Researcher: What is the target, and where does the binder sit?

Modeller: It is PCu(A)C, a copper chaperone from Alphaproteobacteria. The site combines a loop bearing hydrophobic side chains and an arginine, neighbouring strands, and a stretch near the C-terminus. All structures and effects on binding here are computed, with nothing measured at the bench.

Researcher: The target sequence is MKITILATALTLWPFFASADVTISDGWARASILASRPAAAYLTLTSNQSDQLVAITTPIAGNVTIHAVETDNDGVSRMVEVDGLDLPSGEPVTLAPGSMHLMLMGLSEKLEEGTYLPLTMTFASGARMEVSLPVLGPGAMGPQEEQP

The starting minibinder, our first incumbent, is SIVRYTLEEFRRVGARLIRKYAKEFGEELDEKEISAIIINLIDSLGAGMITEELLERVTREMTREYIKNR

Co-folded model of the target and the binder:
């Protein structure tokens, strides 16, 4: 009596892992001096709790996240943020006067009308590549034209 | 010497220095142009605790470069 064991391999199709992070209102400010740090801004929304842990670009030696902290005398300082928490479903905004990406060691000036390529890595293991428009040296955001 | 600026004080001092250096370079800048240089100063230096020498040097350099390229 031959017993044929049909092993049904249950292949679980991987559930589609959609991108969990969206970016809106992304931009960079054109540099006046290539020898000084430049700033970039964006809004991040993650559908799951996550953390932005690294940012790279081919045009800067280092990219860090800085927040503005104000002391009791009204004096502001920039402090480095080691990782940016992204609470589920809550937009996290980097904007002038609150937080920014600081691009240090520029290999070239950020010029208006060009694009800043960024690679962002999240604690979840998600990785995103974006290109931010470089706006004028007086810009305060994509919806606002400044000198 | 190190100076502690509020953001408002930094903007005021920055604007005064920018106008001074622009005049030394034979130019006059409008308020939008001055604002653009101030924003770049804030990006570059912050607006808190800096030496007066650094603020003056970077402001002069930025004003010159802005005028050259406008």
């Amino acid at each position: 009596m031959k017993i044929t064991i049909l092993a049904t391999a249950l292949t679980l199709w991987p559930f589609f892992a959609s991108a969990d992070v969206t970016i809106s209102d992304g931009w960079a400010r054109a540099s006046i001096l290539a020898s000084r740090p430049a700033a970039a801004y964006l809004t991040l929304t993650s559908n799951q709790s996550d953390q932005l842990v690294a940012i790279t670009t081919p045009i800067a030696g280092n990219v860090t996240i800085h927040a503005v902290e104000t002391d009791n005398d009204g004096v502001s300082r920039m402090v480095e943020v080691d990782g940016l928490d992204l609470p589920s479903g809550e937009p996290v905004t980097l904007a002038p006067g609150s937080m920014h990406l600081m691009l240090m060691g520029l290999s070239e000036k950020l010029e208006e009308g060009t694009y800043l390529p960024l690679t962002m890595t999240f604690a979840s293991g998600a990785r995103m590549e974006v290109s931010l428009p470089v706006l004028g040296p007086g810009a305060m955001g994509p919806q606002e034209e400044q000198p | 010497s190190i100076v502690r600026y509020t953001l408002e004080e930094f903007r005021r001092v920055g604007a005064r220095l920018i106008r001074k250096y622009a005049k030394e370079f034979g130019e006059e800048l409008d308020e939008k142009e001055i604002s653009a240089i101030i924003i770049n100063l804030i990006d570059s230096l912050g607006a808190g605790m800096i030496t007066e020498e650094l603020l003056e040097r970077v402001t002069r350099e930025m004003t010159r470069e802005y005028i050259k390229n406008r």

Binder S44, in helix 2, lies against target R36 and hydrogen-bonds to it, including through the backbone. Binder L45 only grazes R36. What is the net effect of S44A+L45K?

Modeller: A large predicted loss in binding, and the mutant cannot be placed reliably. Alanine lacks serine's hydroxyl and lysine brings positive charge near the arginine, so either could be responsible.

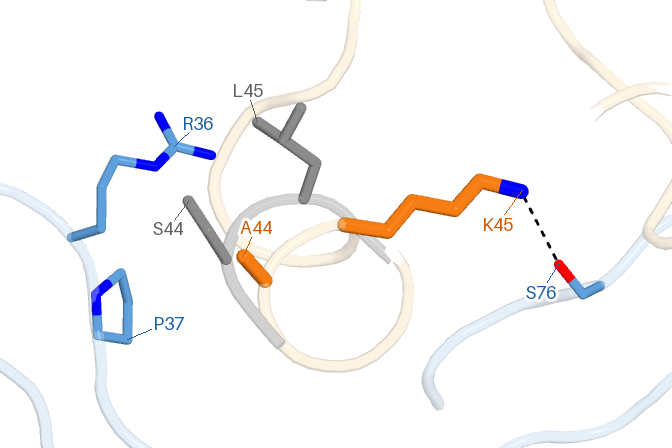
S44A+L45K beside target R36, P37 and S76, with old side chains gray, new ones orange and target residues blue. Here and below, any dashes link polar atoms that lie close in one sampled model; the text follows the consensus of the predictions, so the two can differ.

Researcher: Binder loop residue G48 hydrogen-bonds backbone to backbone with target S76, and E65 in helix 3 rests against target I32 and L33. What happens with G48Y+E65D?

Modeller: Predicted binding falls sharply, leaving no dependable pose. Tyrosine may not tolerate the glycine's backbone shape, and the shorter aspartate may cover the hydrophobic pair less well.

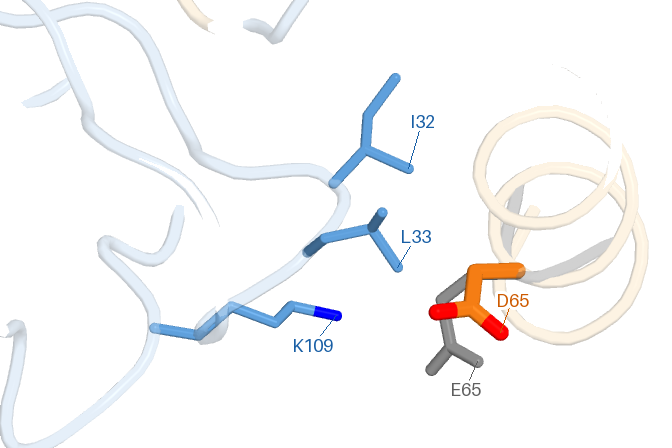
E65D, laid onto the earlier pose, with target I32, L33 and K109.

Researcher: Binder L7, in helix 1, brushes target G74, while K32 in helix 2 has no lasting contact. Is the binder improved by L7V+K32H?

Modeller: It appears not; modelled binding worsens. V7 meets target S76 and forms a backbone hydrogen bond with it, while H32 stays uninvolved. The contacts don't explain the decline.

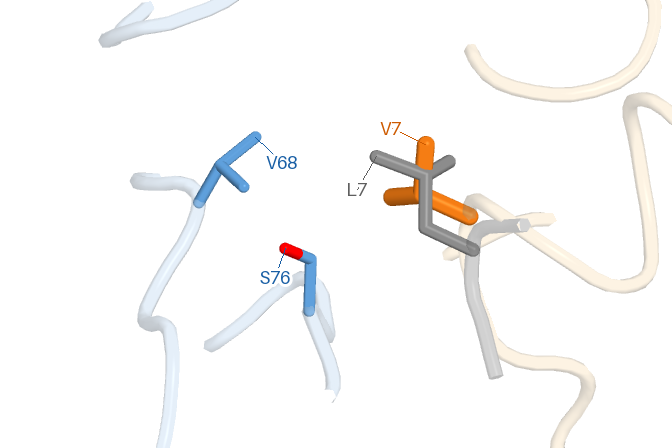
L7V with target V68 and S76, the old binder laid onto the new pose.

Researcher: Does K32N alone, at that same noncontacting binder position, impair binding?

Modeller: Yes, in the prediction. N32 makes no stable contact either, but the pose shifts. Binder T6, I39 and A47 gain contacts with target R77, P96 and H66 respectively, while I39 leaves target R29 and S44 loses its hydrogen bonds to target R36. The lysine may matter indirectly, perhaps because asparagine is a poorer helix former.

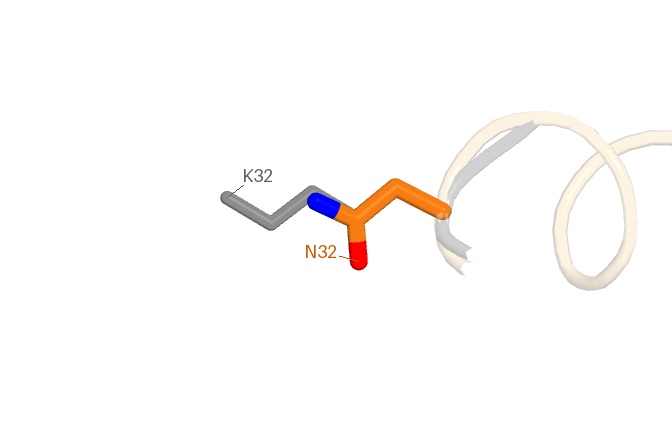
K32N, the old binder laid onto the new pose, with no target residue near enough to draw.

Researcher: Binder R4, in strand 1, forms salt bridges with target D71 and D73 and leans on V75. Binder E33, in helix 2, has no regular partner. What is the net effect of R4Y+E33Y?

Modeller: A large computed loss. Neither tyrosine engages the target, and binder S44 loses a hydrogen bond to target R36. Removing the positive charge from an acidic patch is the likely cost, though E33Y may contribute.

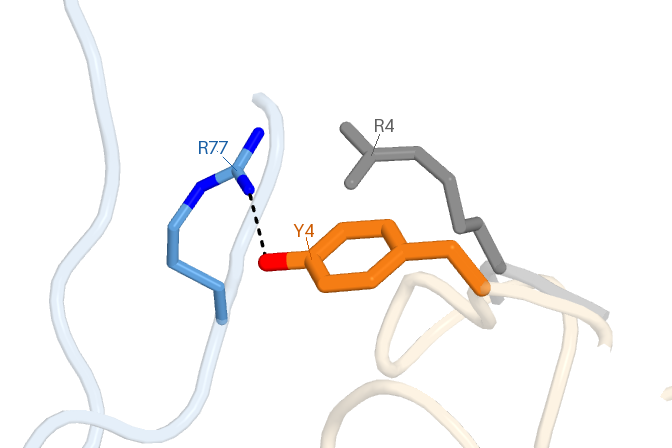
R4Y with target R77, the old binder laid onto the new pose.

Researcher: Binder I39, in helix 2, contacts target R29, G138 and M140, and E65 covers target I32 and L33. What happens with I39V+E65S?

Modeller: Predicted binding drops steeply, and the binder docks differently. V39 meets target P96 and G97, while S65 touches target P137 and hydrogen-bonds to the G138 backbone. Shortening both side chains may loosen the original fit.

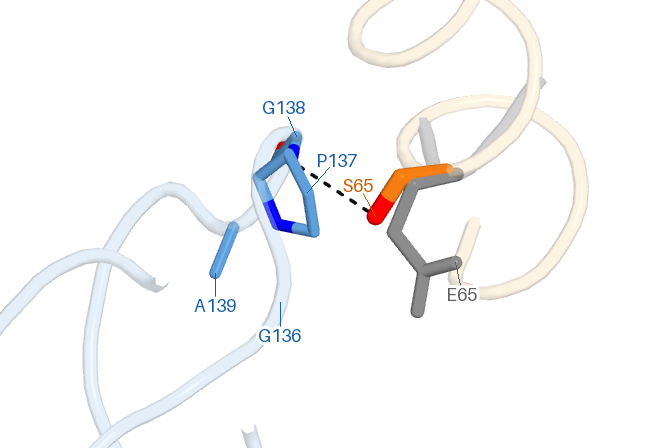
E65S with target G136, P137, G138 and A139, the old binder laid onto the new pose.

Researcher: Binder S44 hydrogen-bonds with target R36. Is the binder improved by S44N?

Modeller: It appears not; predicted binding weakens. N44 still touches and hydrogen-bonds to R36, and adds a bond to the target P37 backbone, but the backbone bond with R36 is gone. The small serine probably allows a closer fit.

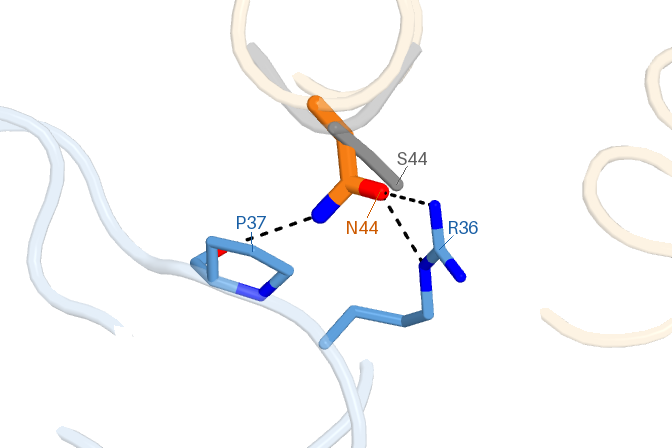
S44N beside target R36 and P37.

Researcher: Binder M49, in strand 2, makes no consistent contact. Does M49I impair binding?

Modeller: No, it improves predicted binding, and this mutant becomes the incumbent. I49 nestles against target V75. Isoleucine is branched near the backbone and suits strands, so it may steady this segment while offering the valine a hydrophobic partner.

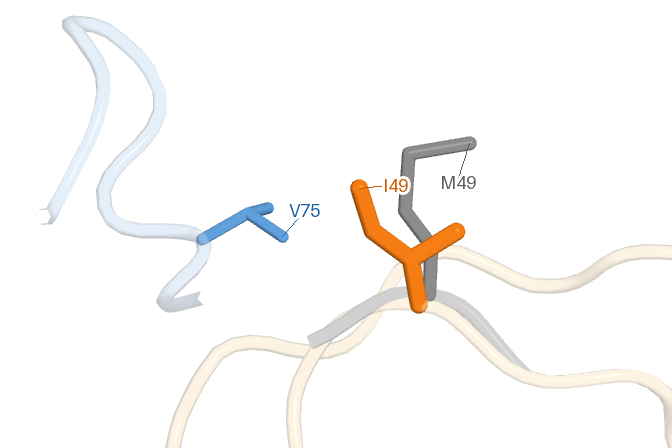
M49I beside target V75.

Researcher: Binder V3 and I50, in strands 1 and 2, have no persistent contacts. What is the net effect of V3A+I50V?

Modeller: A predicted loss. Neither replacement engages the target. Binder E65 gains a salt bridge with target K109, but I49 loses target V75. Trimming these side chains may weaken the support for the binder's strands.

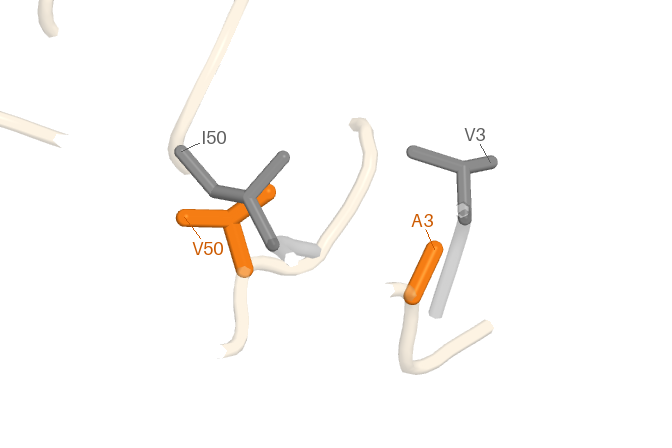
V3A+I50V, the old binder laid onto the new pose, with no target residue near enough to draw.

Researcher: Binder I42, in helix 2, skims target M78. What happens with I42L?

Modeller: Computed binding stays about level, so the incumbent stands. Leucine skims M78 too, as might suit a similarly sized hydrophobe. Binder G48 loses its backbone bond with target S76, and I49 its contact with target V75, so neither seems indispensable.

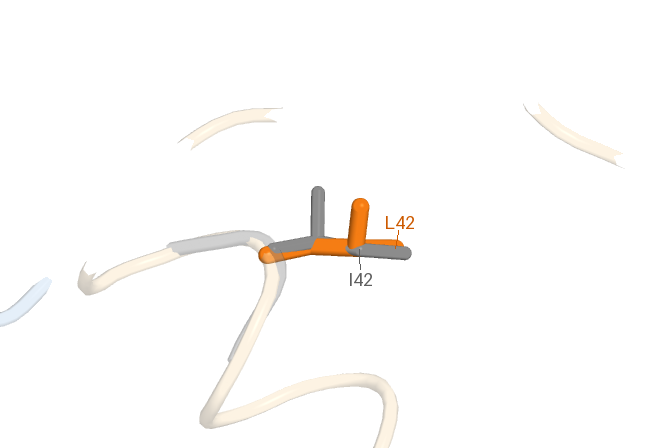
I42L, with no target residue near enough to draw.

Researcher: Binder N40, in helix 2, touches target I32 and hydrogen-bonds to the backbones of target A30, I32 and P137. Is the binder improved by N40R?

Modeller: It appears not; predicted binding is far worse, with no trustworthy pose. Asparagine's compact amide ties separate target segments together, and a long, charged arginine probably cannot fit that space.

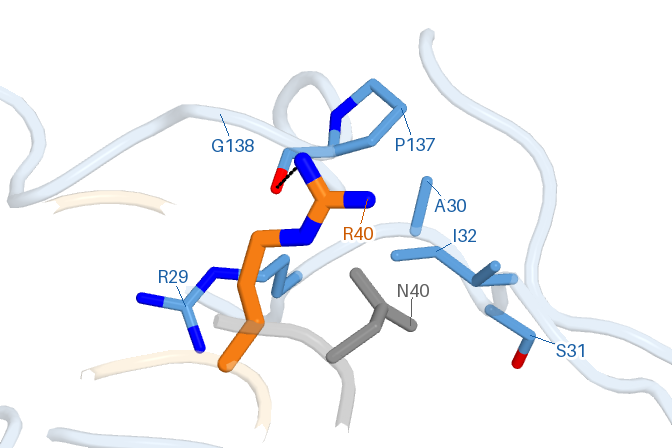
N40R among target R29, A30, S31, I32, P137 and G138.

Researcher: Binder I39 contacts target R29, G138 and M140, whereas R64 in helix 3 has no settled contact. Does I39T+R64Q impair binding?

Modeller: No, modelled binding improves, making this the incumbent. T39 keeps R29 and G138 but releases M140, and Q64 stays uninvolved. Binder D43 now lies against its salt-bridge partner, target R29, and binder E65 pairs with target K109. A smaller, polar threonine may suit the arginine's surroundings, and losing positive charge may help near a basic site. Neither mutation can be credited alone.

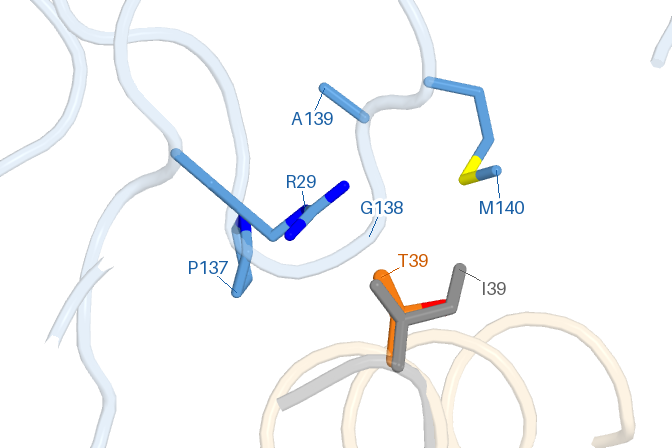
I39T with target R29, P137, G138, A139 and M140.

Researcher: Binder D43, in helix 2, has that salt bridge and also touches target A39. Binder G48 now just brushes target V75 and S76. What is the net effect of D43W+G48M?

Modeller: A large predicted loss, without a credible docking. Tryptophan removes the charge pairing and adds bulk, while methionine may restrict the loop. Their shares can't be separated.

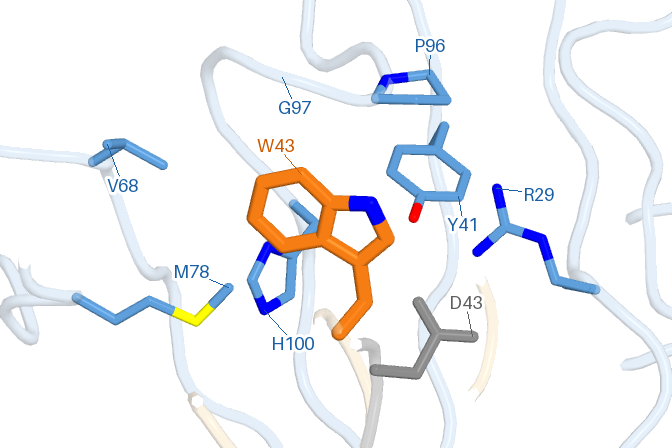
D43W with target R29, Y41, V68, M78, P96, G97 and H100.

Researcher: Binder T39 touches target R29 and G138, and D43 pairs with that same arginine. What happens with T39K+D43Y?

Modeller: Predicted binding decreases greatly, and the placement is uncertain. The mutant removes a negative charge and adds a positive one beside R29, plausibly turning attraction into repulsion.

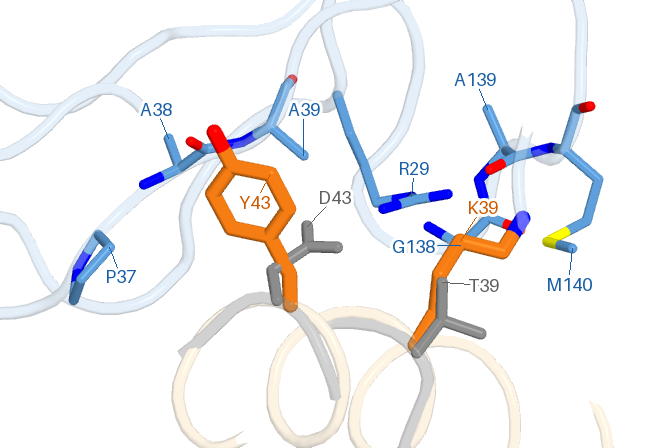
T39K+D43Y, laid onto the earlier pose, with target R29, P37, A38, A39, G138, A139 and M140.

Researcher: Binder N40 bonds to the target backbone, and S44 to target R36. Is the binder improved by N40W+S44L?

Modeller: It appears not; computed binding is much worse, and the pose moves. W40 lies against target I32, L33 and R36, while L44 hardly reaches target M78. Binder L7, K32 and A36 pick up target M140, P137 and I32 respectively, but R4 loses target D71 and V75, and T6 loses target G74. The new surface contact apparently cannot replace the hydrogen bonds.

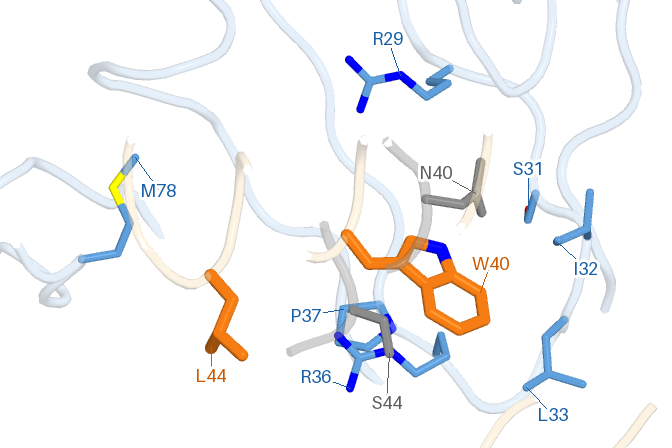
N40W+S44L with target R29, S31, I32, L33, R36, P37 and M78.

Researcher: Binder S44 holds target R36, and E61 in helix 3 rests against target L33. Does S44A+E61Y impair binding?

Modeller: Yes, severely in the prediction, and no reliable pose emerges. Both mutants carrying S44A fare this way, which suggests the hydroxyl matters, but each has another mutation. Here the tyrosine could crowd L33.

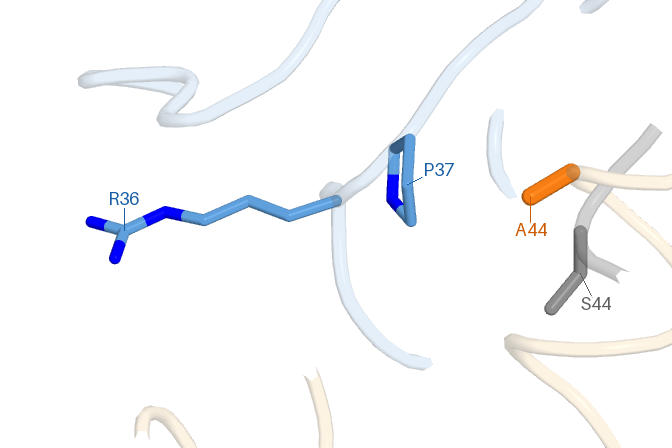
S44A beside target R36 and P37.

Researcher: Binder T39 contacts target R29 and G138, and loop residue A47 lightly touches target S76 and R77. What is the net effect of T39I+A47F?

Modeller: A predicted loss. I39 regains target M140 and F47 reaches target V68 and S76, but binder I49 loses target V75. The ring may disturb the adjoining strand, or threonine may simply suit position 39 better.

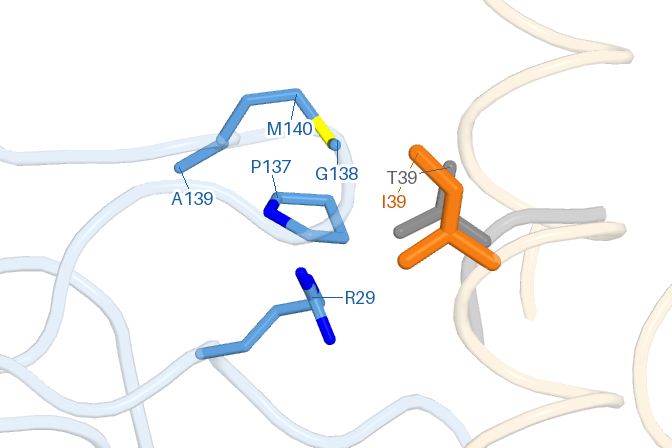
T39I with target R29, P137, G138, A139 and M140.

Researcher: Which design is best overall?

Modeller: The incumbent carrying I39T+M49I+R64Q, predicted to bind far better than the start, with a confidently modelled interface.

Its sequence is SIVRYTLEEFRRVGARLIRKYAKEFGEELDEKEISAIITNLIDSLGAGIITEELLERVTREMTQEYIKNR

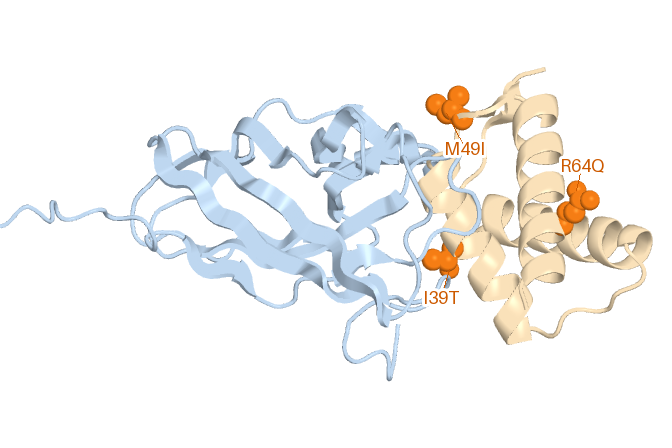
The final complex, target pale blue and binder pale orange, with side chains that differ from the start as orange spheres.

Researcher: What does this target want from a binder?

Modeller: The predictions favor compact polar residues along binder helix 2: asparagine at 40 for the target backbone, serine at 44 for target R36, and aspartate at 43 for target R29. Threonine sits well at 39, though its gain comes together with glutamine at 64.

Around these, the favored design covers target I32 and L33 with binder I37, E61, M62, E65 and Y66, with E65 also pairing with target K109. On the strand side, it offers arginine at 4 to target D71 and isoleucine at 49 to target V75 and R77.

The predictions argue against bulk at binder positions 40, 43, 44 and 48, added positive charge near the target's arginines, and shortening E65, although much of that evidence comes from paired mutations. They also caution against treating noncontacting positions such as binder K32 as free to change, or counting a new contact as a gain when it displaces the existing hydrogen bonds.